Engineer: The target is a T9SS type A sorting domain-containing protein from Myroides sp. WP-1.

Target sequence: MCLAYDLSGNYIGLKNCDAPLSSRSFAMDQFEADSDEEPTRELTLEEMKDFIKVYPNPTDGIFNVVFEEEIHGKIYKVEVFNPNGGLIRSKDLLPGESSTTFNISGYPVGIYILKFTLYTSDFININLIKK

Starting nanobody, numbered sequentially: QVQLVESGGGLVQAGGSLRLSCAASGYTYNIAAYGWFRQAPGKEREGVAAMIPVDDSTLYADSVKGRFTISRDKGKNTVYLQMDSLKPEDTATYYCAAADVVGERIKFQHWGQGTQVTVSS

The predicted pose of the binder on its target:
């Protein structure tokens, strides 16, 4: 059994863990046809990278990832890969999350890759130097 | 700007099937969700189906669950609505829509012009 949350992040019960691959569950009443929100800025993938702040870089093992407003709601998950391409950390982001913290202090010195997956399945990579 | 163009509407007898297509162009990697909405004369626009491209998760209105299927062709940036076991109550203008973000709610900012579906008894 897994914890279930609505789009606002409110706990709504338990669900069967063999359902969708996403950690999120949606209900049809959360879709709105008449939005008064303006479209977001059209950004290239390279421009989106400028709105992801990773610090400190280089890091001694603890680092922050901050998403600036321009890309809020566009990033689905963040993964950390070691220099050999092995996945060592993974975080599914809640829709309202604008920042997260990782700790890789116990891992070897090297260049790590942060992979940011968009809701479109496209992704952005940022190098992180672990010292 | 994202542009959405629907096609595949038409006249069909009750019990029949139609497949609607929605071709997306522009900055499509900025799209976080797709949806199909419909509006019958004199009624408010209502959500029919939605999907999240990253994991292909789907949602359906209760009135169409089990009869309609939303799907996507990533290579063509095309979203489909397969409509089976059609009823006269399904008669409406069908709109493809896209949302730039997934927040507390999914708010659709981009809309196609619509395609007419008419189901005769």
């Amino acid at each position: 059994m897994c914890l279930a949350y609505d789009l606002s992040g409110n706990y709504i019960g338990l669900k069967n863990c063999d359902a969708p691959l996403s950690s999120r569950s949606f209900a049809m009443d959360q879709f709105e046809a008449d939005s008064d929100e303006e479209p977001t800025r059209e950004l290239t993938l390279e421009e989106m990278k400028d709105f992801i702040k990773v610090y400190p870089n280089p890091t001694d093992g603890i680092f922050n990832v901050v998403f600036e407003e321009e890309i809020h709601g566009k990033i689905y998950k963040v993964e950390v890969f070691n220099p050999n391409g092995g996945l060592i950390r993974s975080k599914d982001l809640l829709p309202g999350e604008s920042s997260t913290t990782f700790n890789i202090s116990g891992y070897p010195v090297g260049i790590y890759i942060l992979k940011f997956t968009l809701y479109t399945s496209d992704f952005i990579n940022i190098n992180l130097i672990k010292k | 700007q994202v542009q959405l163009v629907e096609s595949g509407g038409g006249l069909v007898q009750a019990g029949g099937s139609l497949r609607l297509s929605c071709a997306a162009s522009g900055y499509t990697y900025n799209i976080a969700a797709y949806g199909w909405f419909r509006q019958a004369p004199g009624k408010e626009r209502e959500g029919v189906a939605a999907m999240i491209p990253v994991d292909d998760s789907t949602l359906y209105a209760d009135s169409v669950k089990g009869r309609f299927t939303i799907s996507r062709d990533k290579g063509k940036n095309t979203v489909y609505l397969q409509m089976d076991s059609l009823k006269p109550e399904d008669t409406a203008t069908y709109y493809c829509a896209a949302a730039d973000v997934v927040g507390e709610r999914i708010k659709f900012q981009h809309w196609g012009q619509g395609t007419q579906v008419t189901v005769s008894s």

Analyst: Every structure and every effect on binding here is a model's prediction, with nothing measured.

Engineer: What does V101T/G103M do in the binder's CDR3?

Analyst: Predicted affinity rises. T101 keeps valine's contact with target G73, while M103 rests against target H72 and G96, where glycine only grazed the surface. That added packing may explain the gain, though neither edit is tested alone. This mutant becomes the working design.

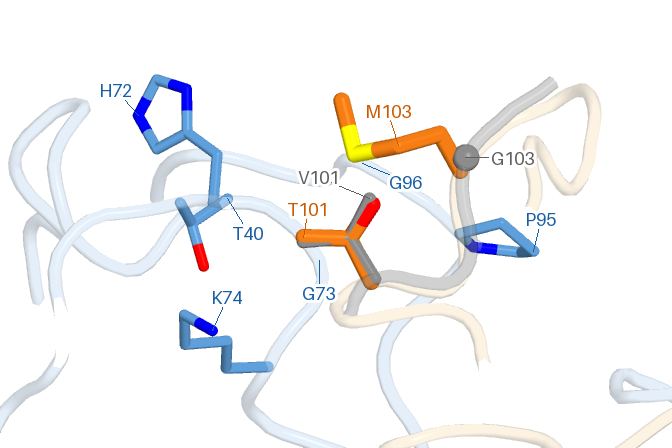
V101T/G103M near target H72, G73, K74 and G96, with old side chains gray, new ones orange and target residues blue. These views use one predicted model apiece and draw its polar contacts as dashes; the description keeps to bonds found in a majority of the models.

Engineer: And Q109H, further along CDR3?

Analyst: It is predicted to be harmless, but no help. Histidine keeps the contact with target P39 and hydrogen-bonds to the backbone of target E37. However, the pose shifts and binder Y29 loses its bond to target L43, perhaps cancelling the benefit. Q109 stays.

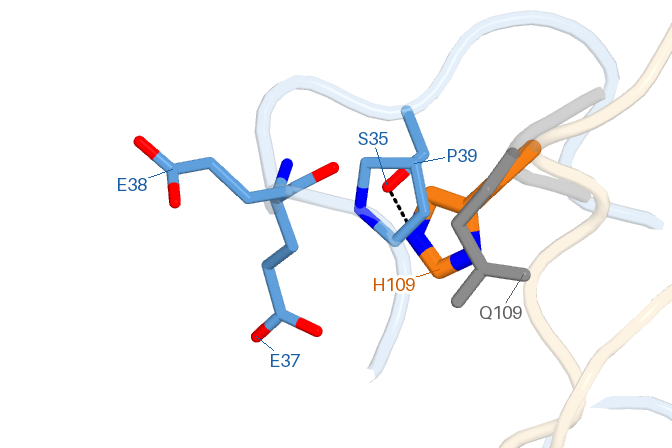
Q109H beside target E37, E38 and P39.

Engineer: What about F108I, next door?

Analyst: That mutant is superior by the score and is carried forward. The ring's packing against target F31 goes, but a backbone hydrogen bond to target E32, lost in the first mutant, returns. Elsewhere, binder A50 reaches target M28 and binder Y29 lets go of target L43. The branched isoleucine may favor an extended backbone suited to pairing with E32.

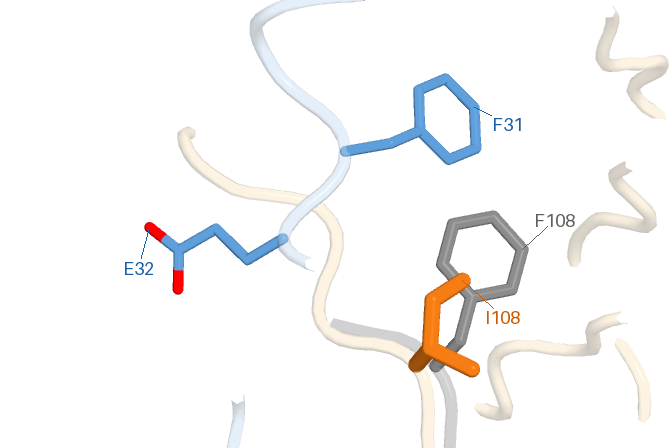
F108I with target F31 and E32.

Engineer: How does Q109L fare on that background?

Analyst: Predicted affinity falls steeply. Glutamine lies along target E37, E38 and P39, whereas the leucine mutant cannot be placed reliably. Since histidine was tolerated, this acidic stretch may prefer a polar neighbor.

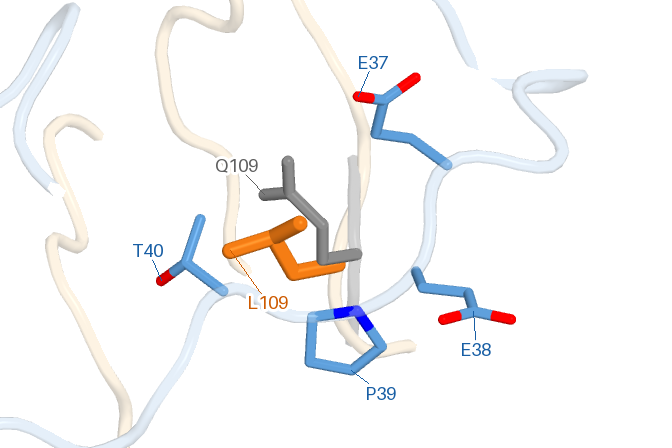
Q109L overlaid on the earlier pose, by target E37, E38 and P39.

Engineer: Suppose CDR1 and CDR3 change together, with Y27L/E104A?

Analyst: The pair is predicted to be very harmful. Binder Y27 touches target E42 and bonds to the backbone of target L43, while binder E104 bonds through its own backbone to target Q30. The mutant has no trustworthy pose, and either edit could be responsible.

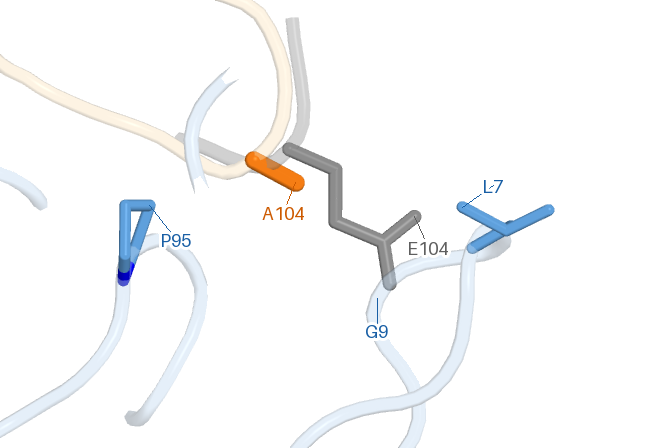
E104A with target L7, G9 and P95.

Engineer: What comes of N30Y/A50I, in CDR1 and CDR2?

Analyst: It is far inferior by the score. Binder N30 hydrogen-bonds to the backbone of target R41, and binder A50 sits against target M28 and F31. Both replacements are bulkier, so crowding is plausible, but the new pose is too uncertain to show it.

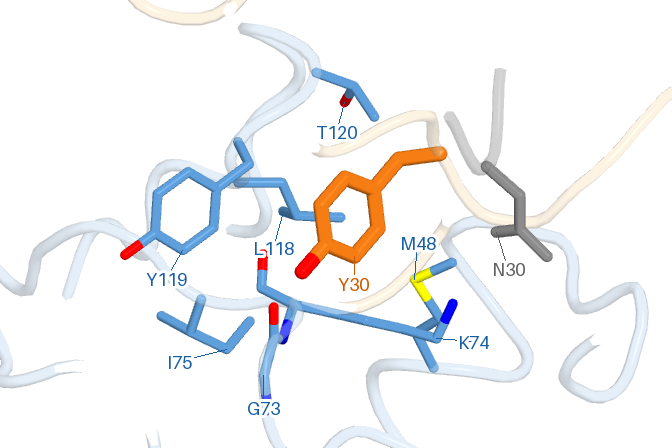
N30Y overlaid on the earlier pose, near target M48, K74 and Y119.

Engineer: And D100L, in CDR3?

Analyst: Predicted affinity rises, and L100 joins the working design. Leucine gives up aspartate's hydrogen bonds to target T40, yet still packs there and keeps the backbone bond to target K74. Binder V2 also takes over from Q1 in bonding to target E42. Removing a negative charge near that glutamate may help, provided the replacement fits.

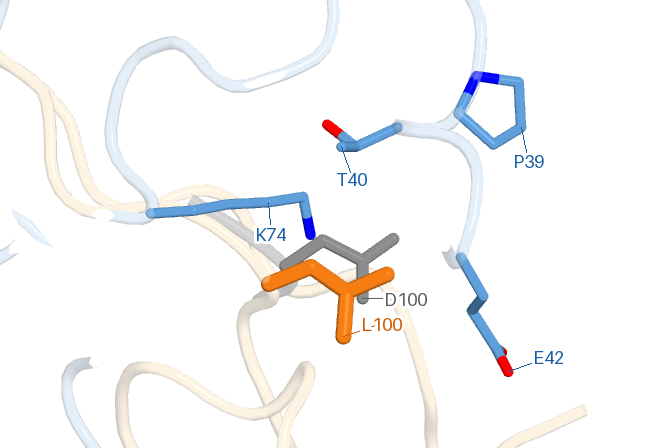
D100L among target T40, E42 and K74.

Engineer: What happens with D55N, in CDR2?

Analyst: Predicted affinity is essentially unchanged. Either residue only brushes target Y76, so the charge probably matters little at this edge. D55 remains.

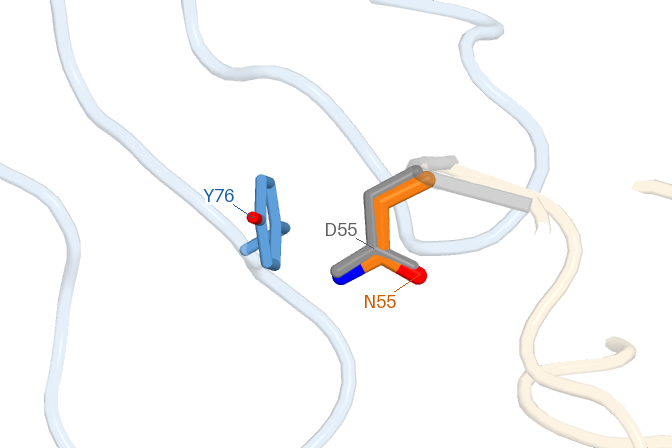
D55N next to target Y76.

Engineer: How about Y27H/M103W?

Analyst: By the score, it is much inferior. Tryptophan keeps methionine's contacts and adds target G73 and E97. Meanwhile, binder Y27 had been resting on target T44, and histidine merely skims target E42; binder N30 also stops packing against target L43. The CDR1 losses may outweigh the wider CDR3 contact, though the effects cannot be separated.

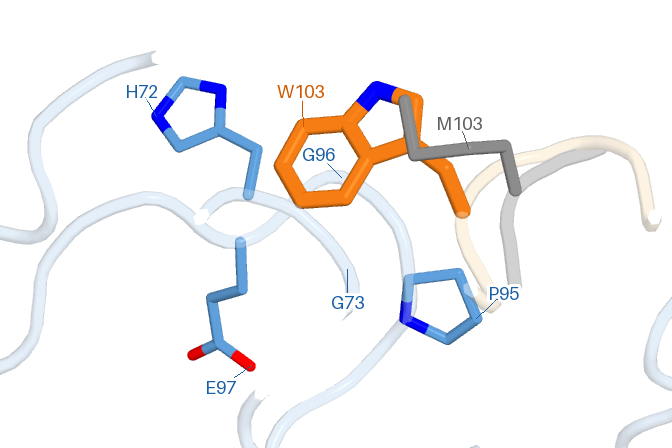
M103W by target H72, G73, G96 and E97, with the old binder overlaid on the new pose.

Engineer: What does Y27F do alone?

Analyst: It is predicted to be strongly harmful. Only a hydroxyl is removed, yet the model no longer settles on a pose. That suggests the hydroxyl matters, although tyrosine's packing against target T44 does not explain why.

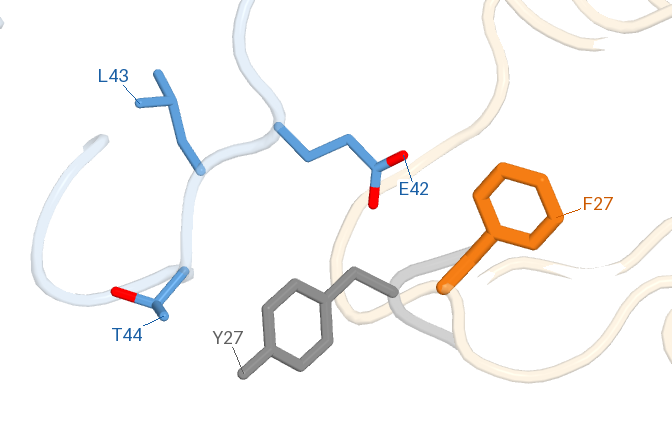
Y27F overlaid on the earlier pose, beside target E42, L43 and T44.

Engineer: And N30W, also in CDR1?

Analyst: Predicted affinity falls sharply. In the working design, asparagine nestles against target E42 and L43, hydrogen-bonding to the L43 backbone and to target K74. Tryptophan yields no dependable pose, and its large ring probably cannot reproduce those bonds.

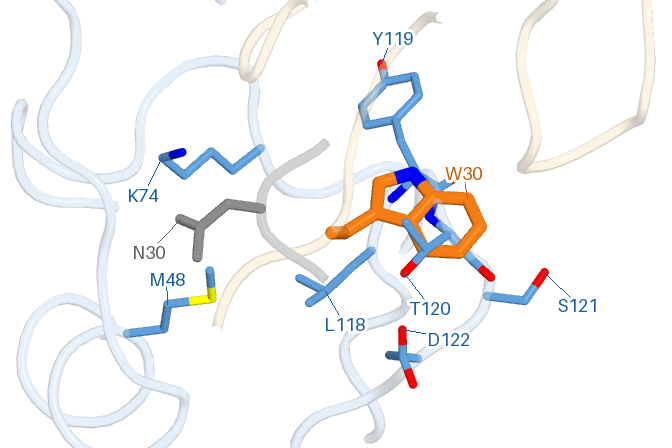
N30W overlaid on the earlier pose, near target M48, K74 and T120.

Engineer: What about a small polar residue there, N30T?

Analyst: This too is far inferior by the score. Threonine loses asparagine's hydrogen bonds and scarcely reaches target E42, L43, M48 and T120. The site seems to need the amide's reach and bonding pattern, so N30 stays.

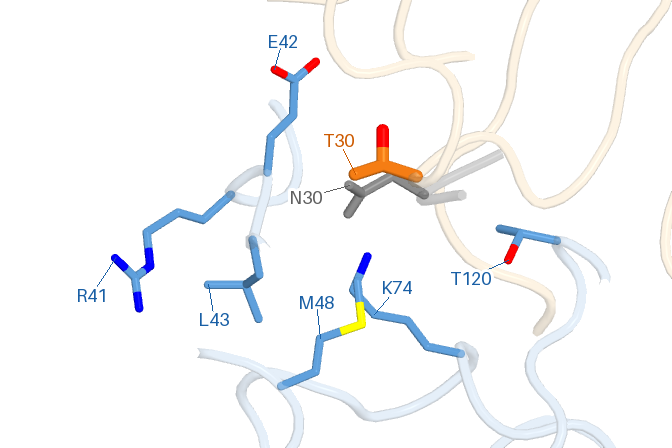
N30T with target E42, L43, M48 and K74.

Engineer: How does L59N/L100N do, in CDR2 and CDR3?

Analyst: Predicted affinity falls. N59 gains a bond to the backbone of target F26 but loses leucine's contacts with target A27 and F31. N100 keeps the backbone bond to target K74 but no longer packs against T40. Lost nonpolar contact at either site could account for it.

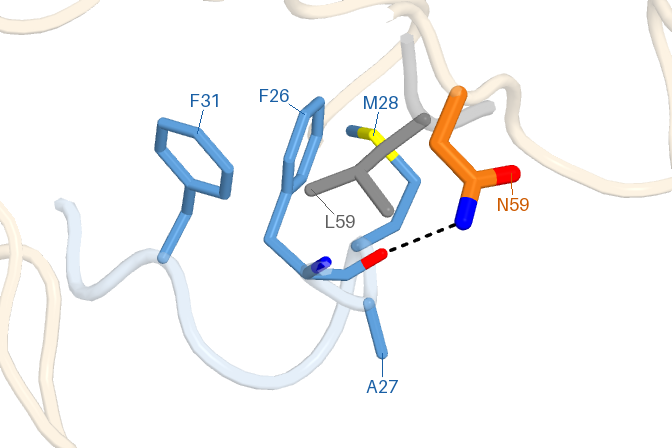
L59N against target F26, A27, M28 and F31.

Engineer: And H110Y, at the end of CDR3?

Analyst: The edit is predicted to be harmful. Both residues hydrogen-bond to target E42. Around that glutamate, binder Q1 and Y27 gain contact while V2 loses packing, and binder V54 parts from target S121. These exchanges offer no clear cause.

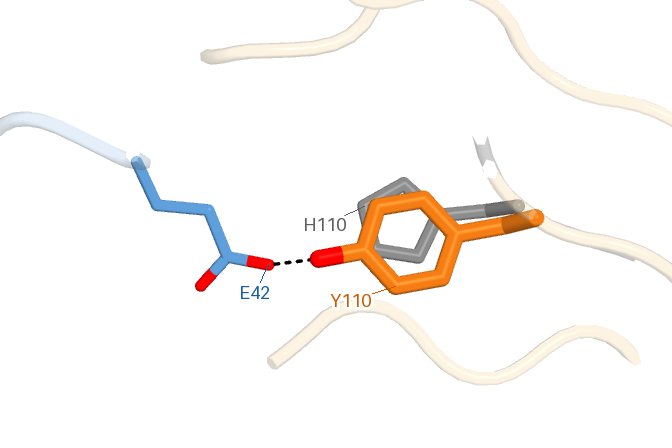
H110Y beside target E42.

Engineer: What is the effect of I31V/L100Y, in CDR1 and CDR3?

Analyst: There is a large fall in predicted affinity. Binder I31 hardly meets target Y119 and T120, whereas L100 lies against target T40. Tyrosine may be too large there, but the mutant's placement is unreliable and I31V could contribute.

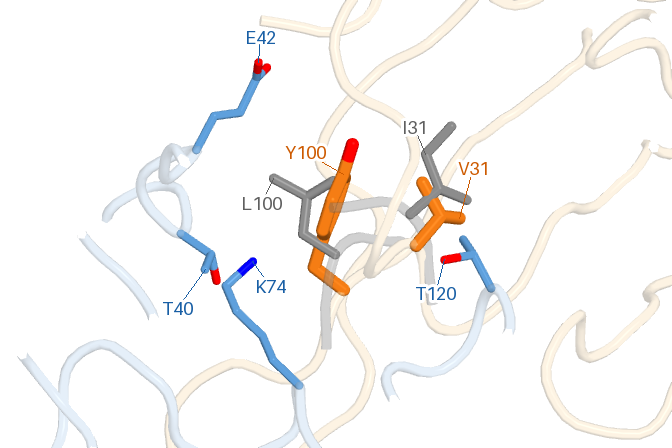
I31V/L100Y overlaid on the earlier pose, with target T40, E42, K74 and T120.

Engineer: What about T101S/M103G?

Analyst: It is predicted to be very harmful, and no convincing pose emerges. The edits trim T101, which touches target G73 and K74, and remove the side chain that meets target H72 and G96. This agrees with the first mutant in suggesting that packing here matters, again without separating the positions.

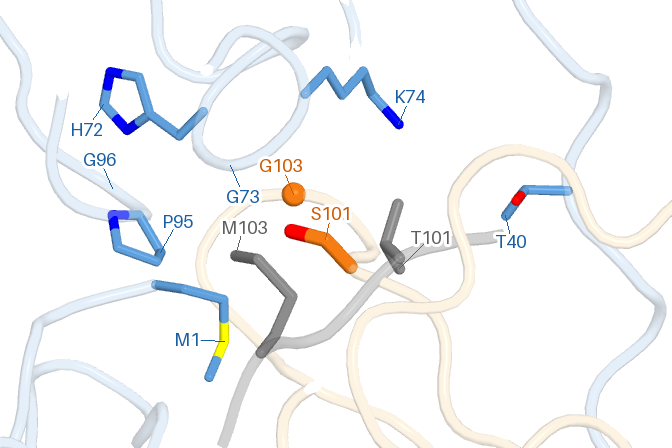
T101S/M103G near target H72, G73, K74 and G96.

Engineer: And L100V?

Analyst: Valine is far inferior by the score. With the pose uncertain, neither leucine's packing on target T40 nor its backbone bond to target K74 can be confirmed for valine. Being nonpolar is apparently not enough: valine is shorter and branches nearer the backbone than either leucine or aspartate, which may spoil the fit.

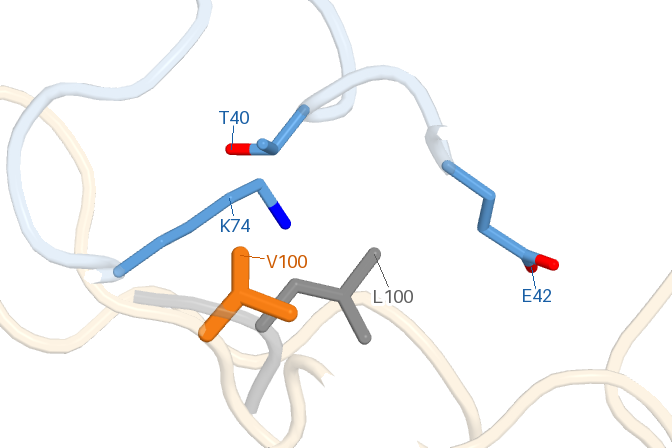
L100V overlaid on the earlier pose, among target T40, E42 and K74.

Engineer: Which design is best overall?

Analyst: The one carrying D100L/V101T/G103M/F108I. Its predicted affinity is far above the starting design's, though the modelled interface is only moderately confident.

Final sequence: QVQLVESGGGLVQAGGSLRLSCAASGYTYNIAAYGWFRQAPGKEREGVAAMIPVDDSTLYADSVKGRFTISRDKGKNTVYLQMDSLKPEDTATYYCAAALTVMERIKIQHWGQGTQVTVSS

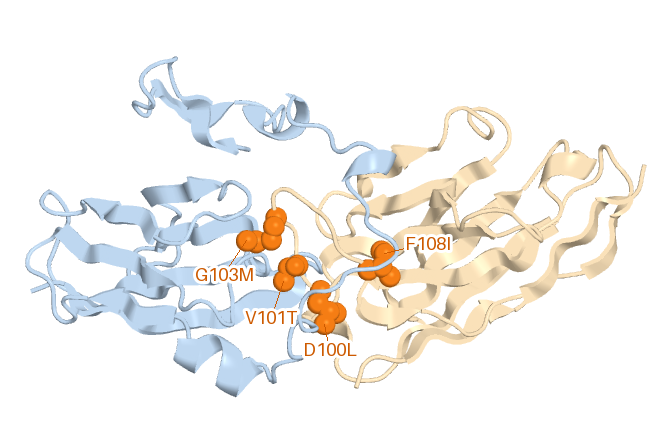
The final complex, with the target pale blue, the binder pale orange and the side chains that differ from the start as orange spheres.

Engineer: What does this target want from a binder?

Analyst: The predictions favor a CDR3 that pairs backbone to backbone with the target: binder V102 with G73, I106 with Q30 and E32, and I108 with E32. Alongside, they favor leucine at 100 against target T40, and T101 together with M103 over target H72 to K74 and G96. In CDR1 they favor tyrosine at 27 and asparagine at 30, whose amide bridges target L43 and K74.

In the model, nonpolar A50, I52 and L59 of the binder cover the target patch formed by F26, M28 and F31, and binder V54 meets target Y119. Binder R105 and K107 form salt bridges with target E32 and E37. None of these is tested alone.

The predictions argue against leucine at 109, tyrosine at 110, valine at 100 and paired trimming at 101 and 103. They also disfavor replacing Y27 or N30, even with something chemically similar.